Antibody swaps against a cyanobacterial XRE family transcriptional regulator

The target, an XRE family transcriptional regulator from Cyanophyceae: MFLTATRMDMKELREKAGLSAEEAAFKLGVAHSTIRNWESGKTEPSLGVTKISELLRLYQCTFEQLEEAVRETRTKIH

The starting Fv, with each chain numbered sequentially: VH: QVQLVQSGAEVKKPGASVKVSCKASGYTFSDHRITWVRQAPGQGLEWMGWIWQYFDLTNYAQRLQGRVTMTTDTSTSTAYMELRSLRSDDTAVYYCARITPLPGNYIYYYFDPWGQGTLVTVSS VL: DIQMTQSPSSLSASVGDRVTITCRASQSVSNFLNWYQQKPGKAPKLLISAVSNLHSGVPSRFSGSGSGTDFTLTISSLQPDDFATYYCQQAFGKGYTFGQGTKLEIK

Backbone model:
């Protein structure tokens, strides 16, 4: 049986995976500002398929959970 | 069958170091993090940290930061935990465990399976 | 680190009793909470994940509830095999901290 899903924004998803922004940027091969832009809702991940696959593995989430996090980040008033 | 098998009991003096091994079998070693938990005699479980061998990342409990090092040897599917500058209150059973995601819900984790435990006794 | 506090620290009960063990977090852990059972000389065993999800092979007399900061493990009718120490564990933050344990004893 599926349990009640926890809705997370992009920053929460990274932090749940136990990653600092610096660690995530380094392991993904992106600038620190790229992580900040994702988490502020200025941009979303726009990466090649293999890099998205590594993002999912690093953030320990499904594609659907990443998509939800992107949507949650955009709709939140910070 | 997924198993974690730990090295044998150790007796150490204060100020020494100990390195406990945890050999994994029955799954792809790099797919899951390994965590360490200790339990002093008659006491509860204390989470020590985890290592994520695939990404070469570690996260240590704040109380142990600076004294603990977790490593792996992927060629032998073995995790190691080293605790330095031992004190008598480090006497405990040390467990390794696999951090396992709930199927279909990767953001939910639990510890399963556990190793059998390794007694480390620190006495003067 | 998130502190997890269990209540009571120990409990005496008889076979057939309904037993309730509580766990409180120092800050919200949402529904990222697990329960483990440990018998003397053995490693802990997972009972419940994500507050209320019974692990494979766990009897239905075990149940979990709660959210946020307050959580409960219930055994509806205590059996001889249930005398053990029980631990809650938060899995919300980057660490995975445990409660101090509740020892469940016969009588």
């Amino acid at each position: 049986m599926f349990l009640t899903a926890t809705r997370m924004d992009m920053k929460e998803l990274r932090e749940k995976a136990g990653l600092s922004a610096e660690e995530a940027a380094f392991k993904l091969g992106v600038a620190h500002s790229t992580i900040r832009n994702w988490e502020s809702g200025k941009t979303e991940p726009s990466l090649g398929v293999t890099k998205i696959s590594e993002l999912l593995r690093l953030y320990q989430c499904t594609f659907e959970q990443l998509e939800e996090a992107v949507r949650e980040t955009r709709t939140k008033i910070h | 069958q997924v198993q974690l098998v730990q090295s044998g009991a150790e007796v150490k003096k204060p100020g020494a170091s100990v390195k406990v091994s945890c050999k994994a079998s029955g799954y792809t070693f790099s797919d899951h993090r390994i965590t360490w938990v200790r339990q002093a005699p008659g006491q509860g479980l204390e989470w020590m940290g985890w290592i994520w061998q695939y990404f070469d990342l570690t996260n240590y409990a704040q109380r142990l930061q600076g004294r603990v090092t977790m490593t792996t040897d992927t060629s032998t599917s073995t995790a190691y935990m080293e605790l330095r500058s031992l004190r008598s209150d480090d006497t405990a059973v040390y467990y390794c465990a696999r951090i396992t995601p709930l199927p279909g819900n990767y953001i939910y984790y639990y510890f399963d399976p556990w190793g059998q435990g390794t007694l480390v006794t620190v006495s003067s | 680190d998130i502190q997890m506090t269990q209540s009571p620290s120990s409990l005496s009960a008889s076979v057939g009793d309904r037993v309730t063990i509580t766990c409180r977090a120092s800050q919200s852990v949402s529904n990222f909470l697990n329960w483990y059972q440990q018998k003397p000389g053995k490693a802990p065993k997972l009972l419940i994940s994500a507050v209320s999800n019974l692990h494979s092979g766990v009897p239905s007399r075990f149940s979990g509830s709660g959210s946020g900061t307050d959580f409960t493990l219930t055994i509806s009718s205590l059996q001889p095999d249930d005398f053990a120490t029980y631990y809650c564990q938060q899995a919300f933050g980057k660490g995975y901290t445990f409660g101090q344990g509740t020892k469940l004893e016969i009588k």

All structures and binding effects here are predicted by computation, not measured at the bench.

1. Heavy-chain Y108S in CDR-H3, with light-chain F92A in CDR-L3, underperforms the starting sequence in silico. Both swaps trade an aromatic ring for a small side chain, but neither antibody docks convincingly, so contacts cannot explain the difference.

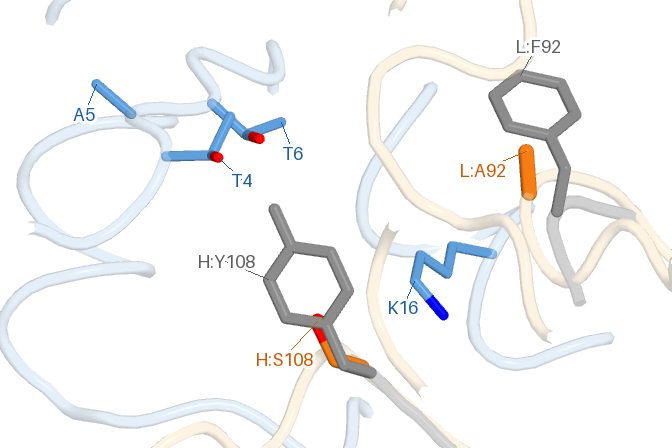
Heavy-chain Y108S and light-chain F92A near target T4, T6 and K16, with old side chains gray, new ones orange and target residues blue. Each close-up shows one of several predicted models, with close polar atoms joined by dashes; only those that persist from model to model count as bonds in the text.

2. Heavy-chain S30W in CDR-H1, with heavy-chain Y54Q in CDR-H2, is predicted to be deleterious. One adds a ring and the other removes one. There is still no reliable binding mode to interpret, and the starting sequence remains the parent.

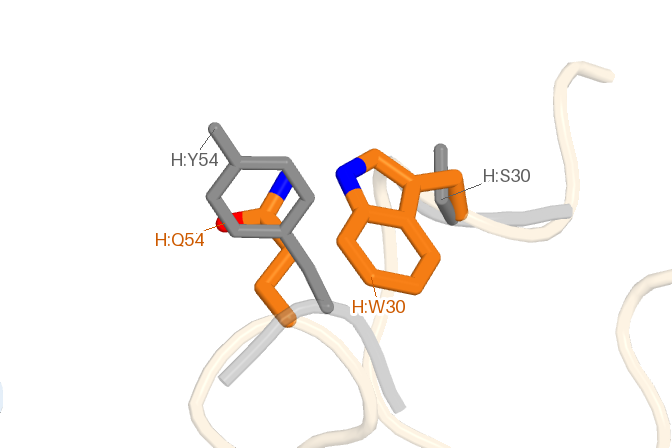
Heavy-chain S30W and Y54Q, with the parent overlaid on the mutant's pose.

3. Heavy-chain I107L in CDR-H3 improves the modelled interface and becomes the parent sequence. The antibody now settles into a defined position, with L107 against target L13, K16 and Q65 and its backbone hydrogen-bonded to K16. Leucine branches farther from the backbone than isoleucine, which probably suits this helical surface.

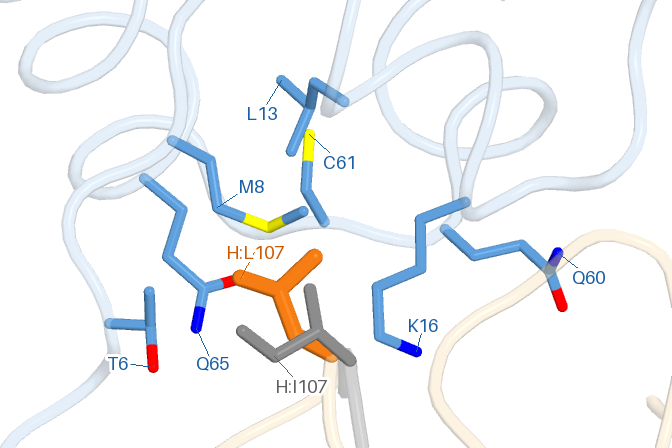
Heavy-chain I107L among target M8, L13, K16 and Q65.

4. Heavy-chain L57Y in CDR-H2, with light-chain N53S in CDR-L2, is predicted to be harmful. In the parent, L57 lies against target E23 and K27, and N53 against target M1. The mutant's placement becomes uncertain. Tyrosine may be too bulky there, but either swap could be responsible.

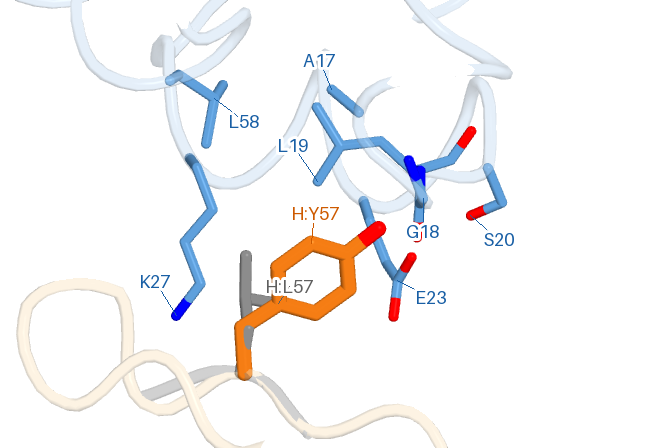
Heavy-chain L57Y near target E23 and K27, with the mutant overlaid on the parent's pose.

5. With heavy-chain Y54K, the modelled interface deteriorates sharply. Y54 hydrogen-bonds to target E54 and rests against both E54 and R57; with lysine, no dependable docking remains. Lysine could in principle pair with the glutamate, but it lacks the flat ring and may be repelled by the arginine.

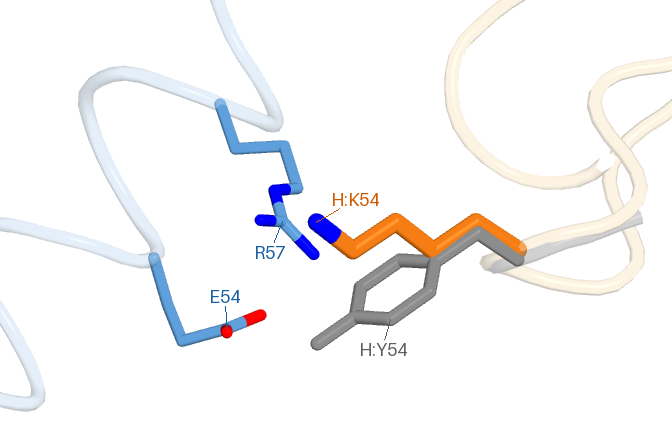
Heavy-chain Y54K beside target E54 and R57, with the mutant overlaid on the parent's pose.

6. Heavy-chain Y54F, with light-chain F32N in CDR-L1, badly underperforms in silico. The first swap removes the hydroxyl available to bond with target E54, and the second removes a ring lying against target T6, M8 and K16. The defined binding mode disappears, and the two losses cannot be separated.

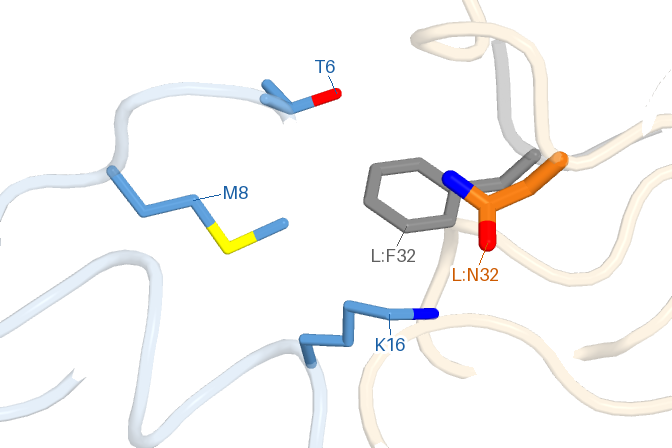
Light-chain F32N near target T6, M8 and K16.

7. Light-chain S30R in CDR-L1, with light-chain F92W, is predicted to be beneficial, and both enter the parent sequence. S30 only grazes target T6, whereas arginine reaches a salt bridge with E12 and a hydrogen bond to the R7 backbone, despite the like charge of target K76 nearby. F92 just brushes target K16, while tryptophan covers M8 and K16. Either or both of these longer reaches could account for the gain.

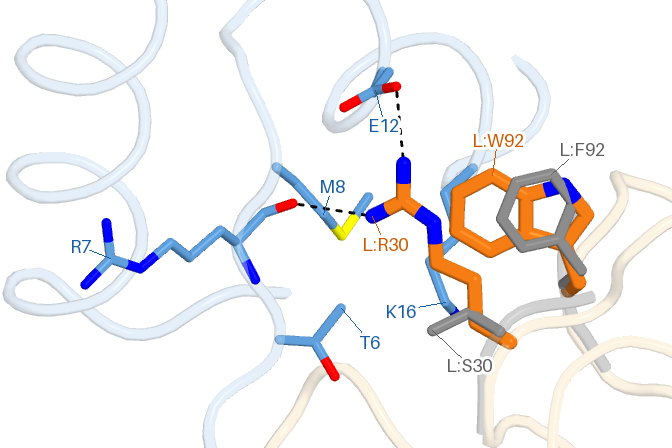
Light-chain S30R and F92W with target R7, M8, E12 and K16.

8. Light-chain F32W is predicted to be strongly deleterious. Tryptophan keeps the contacts with target T6 and K16 and adds M8, while heavy-chain W50 picks up target G18. However, hydrogen bonds from heavy-chain N105 to target Q65 and light-chain N31 to target T6 vanish, as does the contact of heavy-chain Y106 with target C61. The larger ring seems to nudge its neighbours out of register.

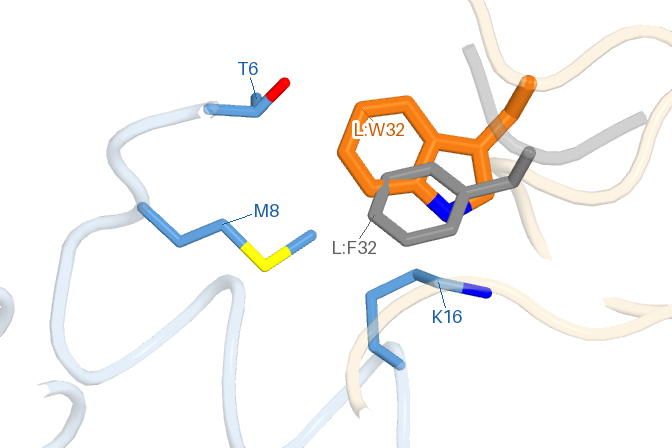
Light-chain F32W against target T6, M8 and K16.

9. Heavy-chain F55I in CDR-H2, with the reversion L107I, underperforms the parent in silico. Both positions keep their backbone hydrogen bonds, but I55 trades target R57 for packing against K27, and I107 loses target Q65. Heavy-chain L57 also leaves K27, though W50 gains G18. The shorter reach of isoleucine may cost something at either site.

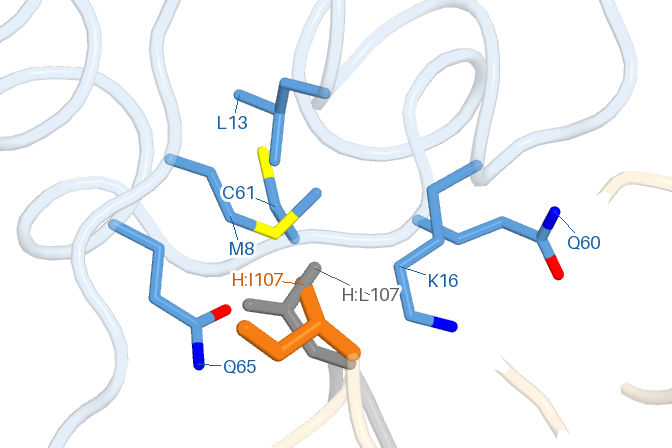
Heavy-chain L107I near target M8, K16 and Q65.

10. Heavy-chain L57I is predicted to be neutral and is not carried forward. Isoleucine stays against target K27 but gives up E23, suggesting that the E23 contact contributes little.

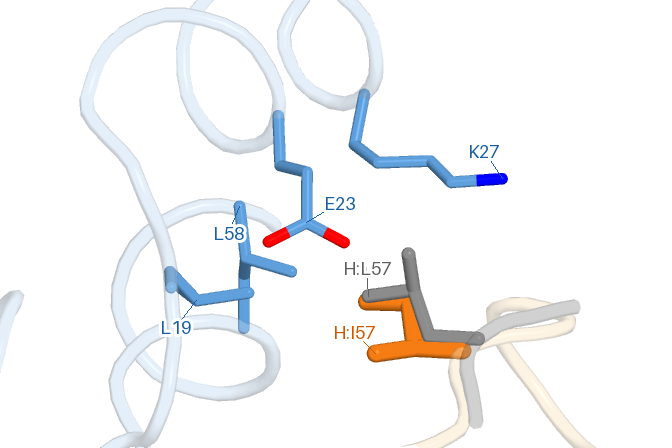
Heavy-chain L57I beside target E23 and K27.

11. Heavy-chain R33L in CDR-H1 makes the modelled interface deteriorate severely. Arginine hydrogen-bonds to target Q60; leucine cannot, and finds no lasting partner. The antibody shifts: heavy-chain Y54 loses target R57, and F55 loses L58 and its backbone bond to K27. New contacts with target L56, Q60 and C61 do not compensate, so R33 appears to hold the heavy chain in position.

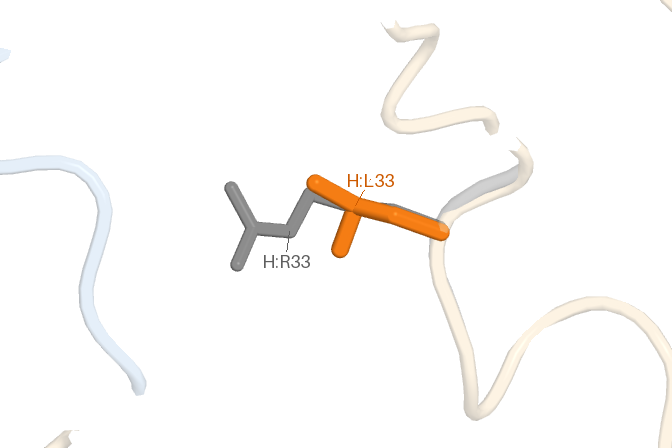
Heavy-chain R33L, with the parent overlaid on the mutant's pose.

12. Heavy-chain F55L is predicted to be harmful. Leucine retains target L58 and the backbone bond to K27, and heavy-chain W50 gains G18, but the contact with target R57 goes, as it does with isoleucine. An aromatic face probably suits that arginine better than an aliphatic group.

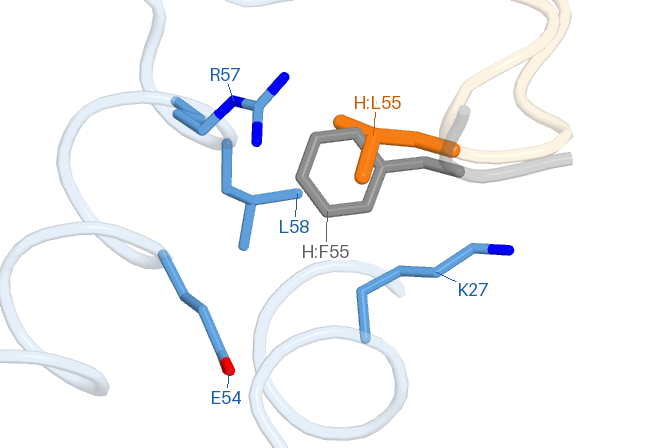
Heavy-chain F55L among target K27, R57 and L58.

13. Light-chain R30W performs about as well as the parent in silico, and arginine stays. The salt bridge to target E12 and the bond to the R7 backbone give way to a ring spread over T6, R7, M8 and E12. Nearby, light-chain F32 gains target M8 as heavy-chain L107 loses it, and light-chain N31 loses its bond to T6. Broad packing can apparently stand in for charge pairing here.

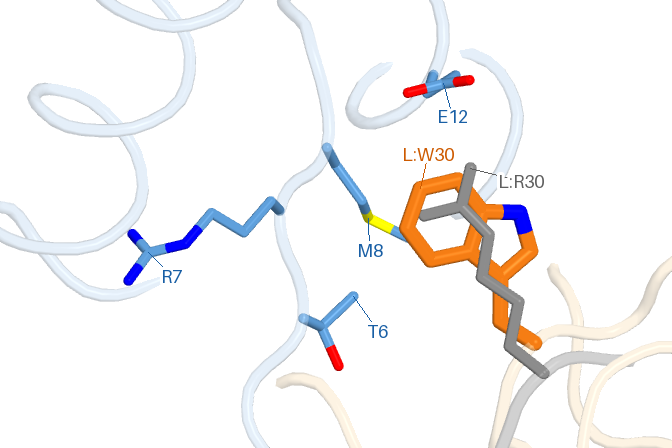
Light-chain R30W against target T6, R7, M8 and E12.

14. Heavy-chain Y108N with Y109T, both in CDR-H3, is predicted to be harmless, and the parent is kept. Y108 touches target L3 and hydrogen-bonds to T6, while Y109 leans on Q60; neither smaller replacement holds a contact. Heavy-chain L102 also loses L3 and light-chain N31 loses its T6 bond, while light-chain F32 gains M8. These tyrosine contacts look dispensable.

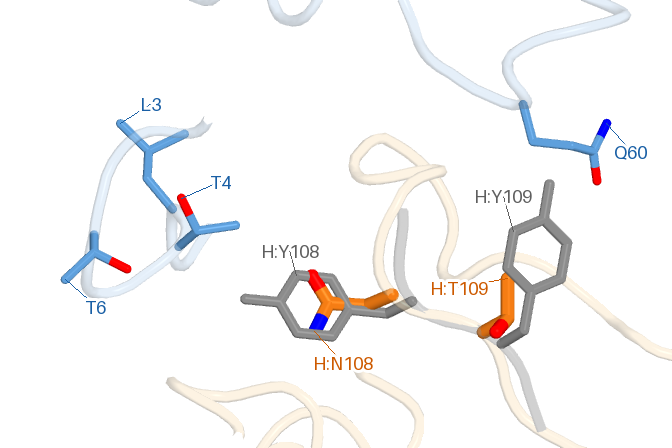
Heavy-chain Y108N and Y109T near target L3, T6 and Q60.

15. Heavy-chain W52F in CDR-H2, with Y106P in CDR-H3, outperforms the parent in silico, and both are carried forward. F52 keeps target Q60 but releases R57 and L58, and light-chain F32 slips off T6. P106 retains the tyrosine's contacts with target Q60 and C61 and adds T62. Proline may stiffen CDR-H3 against this target loop, although neither swap is tested alone.

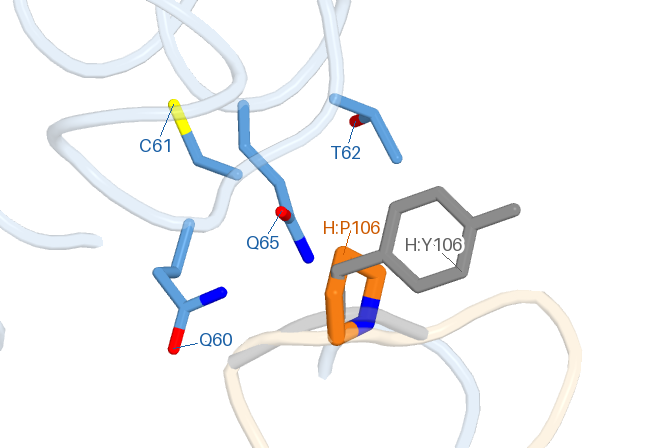
Heavy-chain Y106P along target Q60, C61 and T62.

16. Heavy-chain Y109H is predicted to be neutral, so the parent sequence stands. Here Y109 lies against target Q60 and hydrogen-bonds to both its side chain and backbone, whereas histidine merely skims K16. Again, this tyrosine seems to matter less than its contacts suggest.

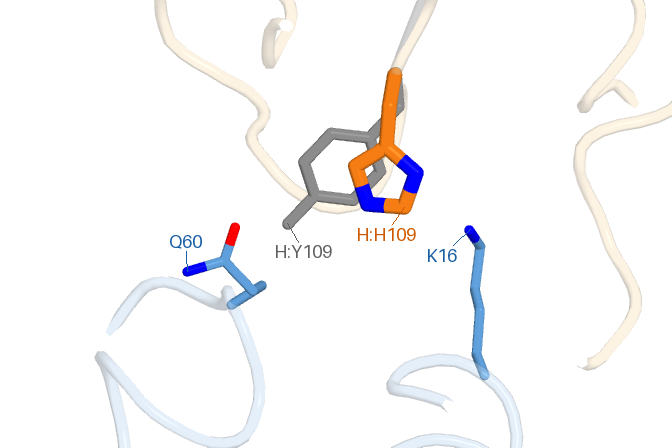
Heavy-chain Y109H near target K16 and Q60.

17. Light-chain Y96L in CDR-L3 is predicted to be helpful and joins the parent sequence. Neither residue keeps hold of the target. Light-chain W92 gains target E12, while heavy-chain Y109 stops resting on Q60. The effect is presumably indirect, perhaps through loop packing, and the contacts do not settle it.

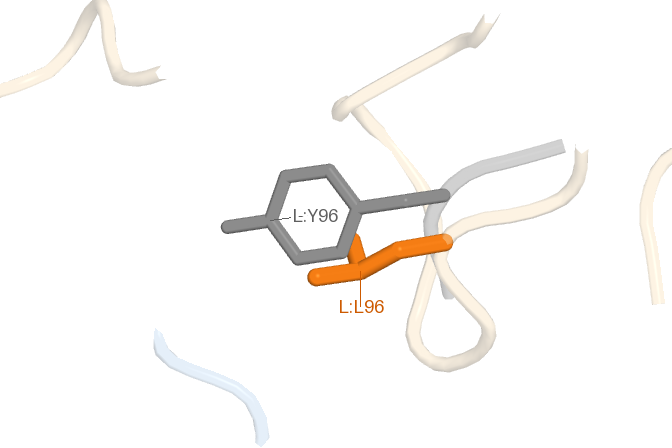
Light-chain Y96L, with no target residue close enough to draw.

18. When light-chain R30S and W92F restore the starting residues, the modelled interface deteriorates, and the parent is retained. Serine gives up target T6, the R7 backbone bond and the E12 salt bridge. Phenylalanine only grazes M8 and K16, where tryptophan covers both and E12. A new bond from light-chain K94 to the target G18 backbone does not make up the loss. This supports the larger pair without dividing the credit.

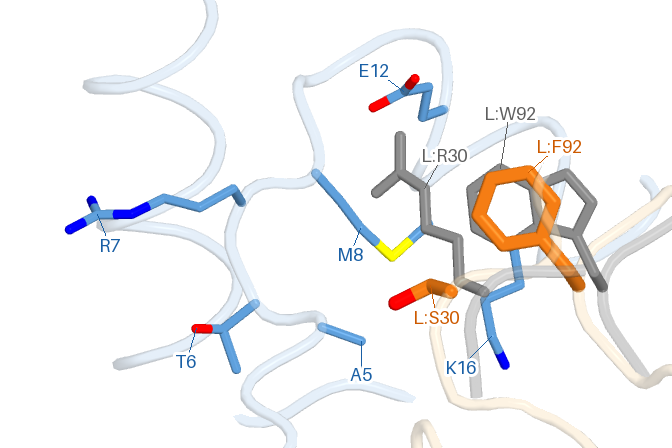
Light-chain R30S and W92F near target T6, R7, M8, E12 and K16.

The best design is mutant 17, carrying heavy-chain W52F, Y106P and I107L and light-chain S30R, F92W and Y96L. It far outperforms the start in silico, with a confidently modelled interface.

Its sequence: VH: QVQLVQSGAEVKKPGASVKVSCKASGYTFSDHRITWVRQAPGQGLEWMGWIFQYFDLTNYAQRLQGRVTMTTDTSTSTAYMELRSLRSDDTAVYYCARITPLPGNPLYYYFDPWGQGTLVTVSS VL: DIQMTQSPSSLSASVGDRVTITCRASQSVRNFLNWYQQKPGKAPKLLISAVSNLHSGVPSRFSGSGSGTDFTLTISSLQPDDFATYYCQQAWGKGLTFGQGTKLEIK

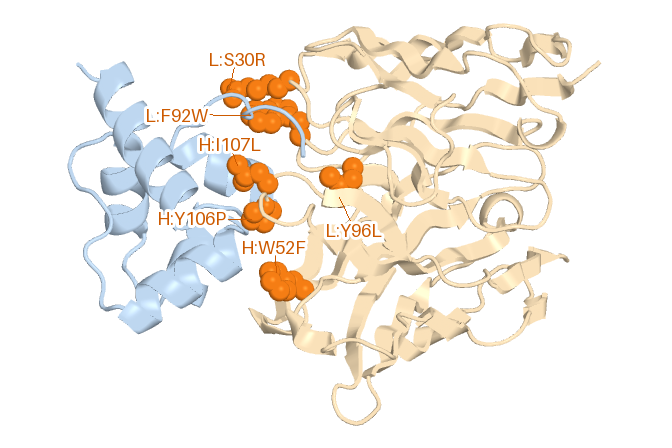
The final complex, with the target pale blue, the antibody pale orange and side chains that differ from the start as orange spheres.

On the target's E54, R57 and L58 helix, the predictions favor aromatic rings: tyrosine at heavy-chain 54 and phenylalanine at 55, with heavy-chain D31 salt-bridging R57. Target K27 takes a backbone bond from F55 and accepts leucine or isoleucine at heavy-chain 57. At the Q60 to T62 loop, the models favor heavy-chain R33 as a hydrogen-bonding anchor, alongside the F52 and P106 pair, while heavy-chain N105 bonds to nearby Q65.

Target K16 is a hub, bonded by the backbones of heavy-chain L107 and light-chain A91 and flanked by light-chain F32 and W92. Leucine is favored over isoleucine at heavy-chain 107, against target L13 and Q65. Around target T6 to E12, large side chains do best: arginine or tryptophan at light-chain 30, paired with tryptophan at 92. Away from the target, leucine is favored over tyrosine at light-chain 96.

The predictions argue against leucine at heavy-chain 33, lysine at 54, aliphatic replacements at 55 and tryptophan at light-chain 32, while heavy-chain 108 and 109 tolerate smaller residues.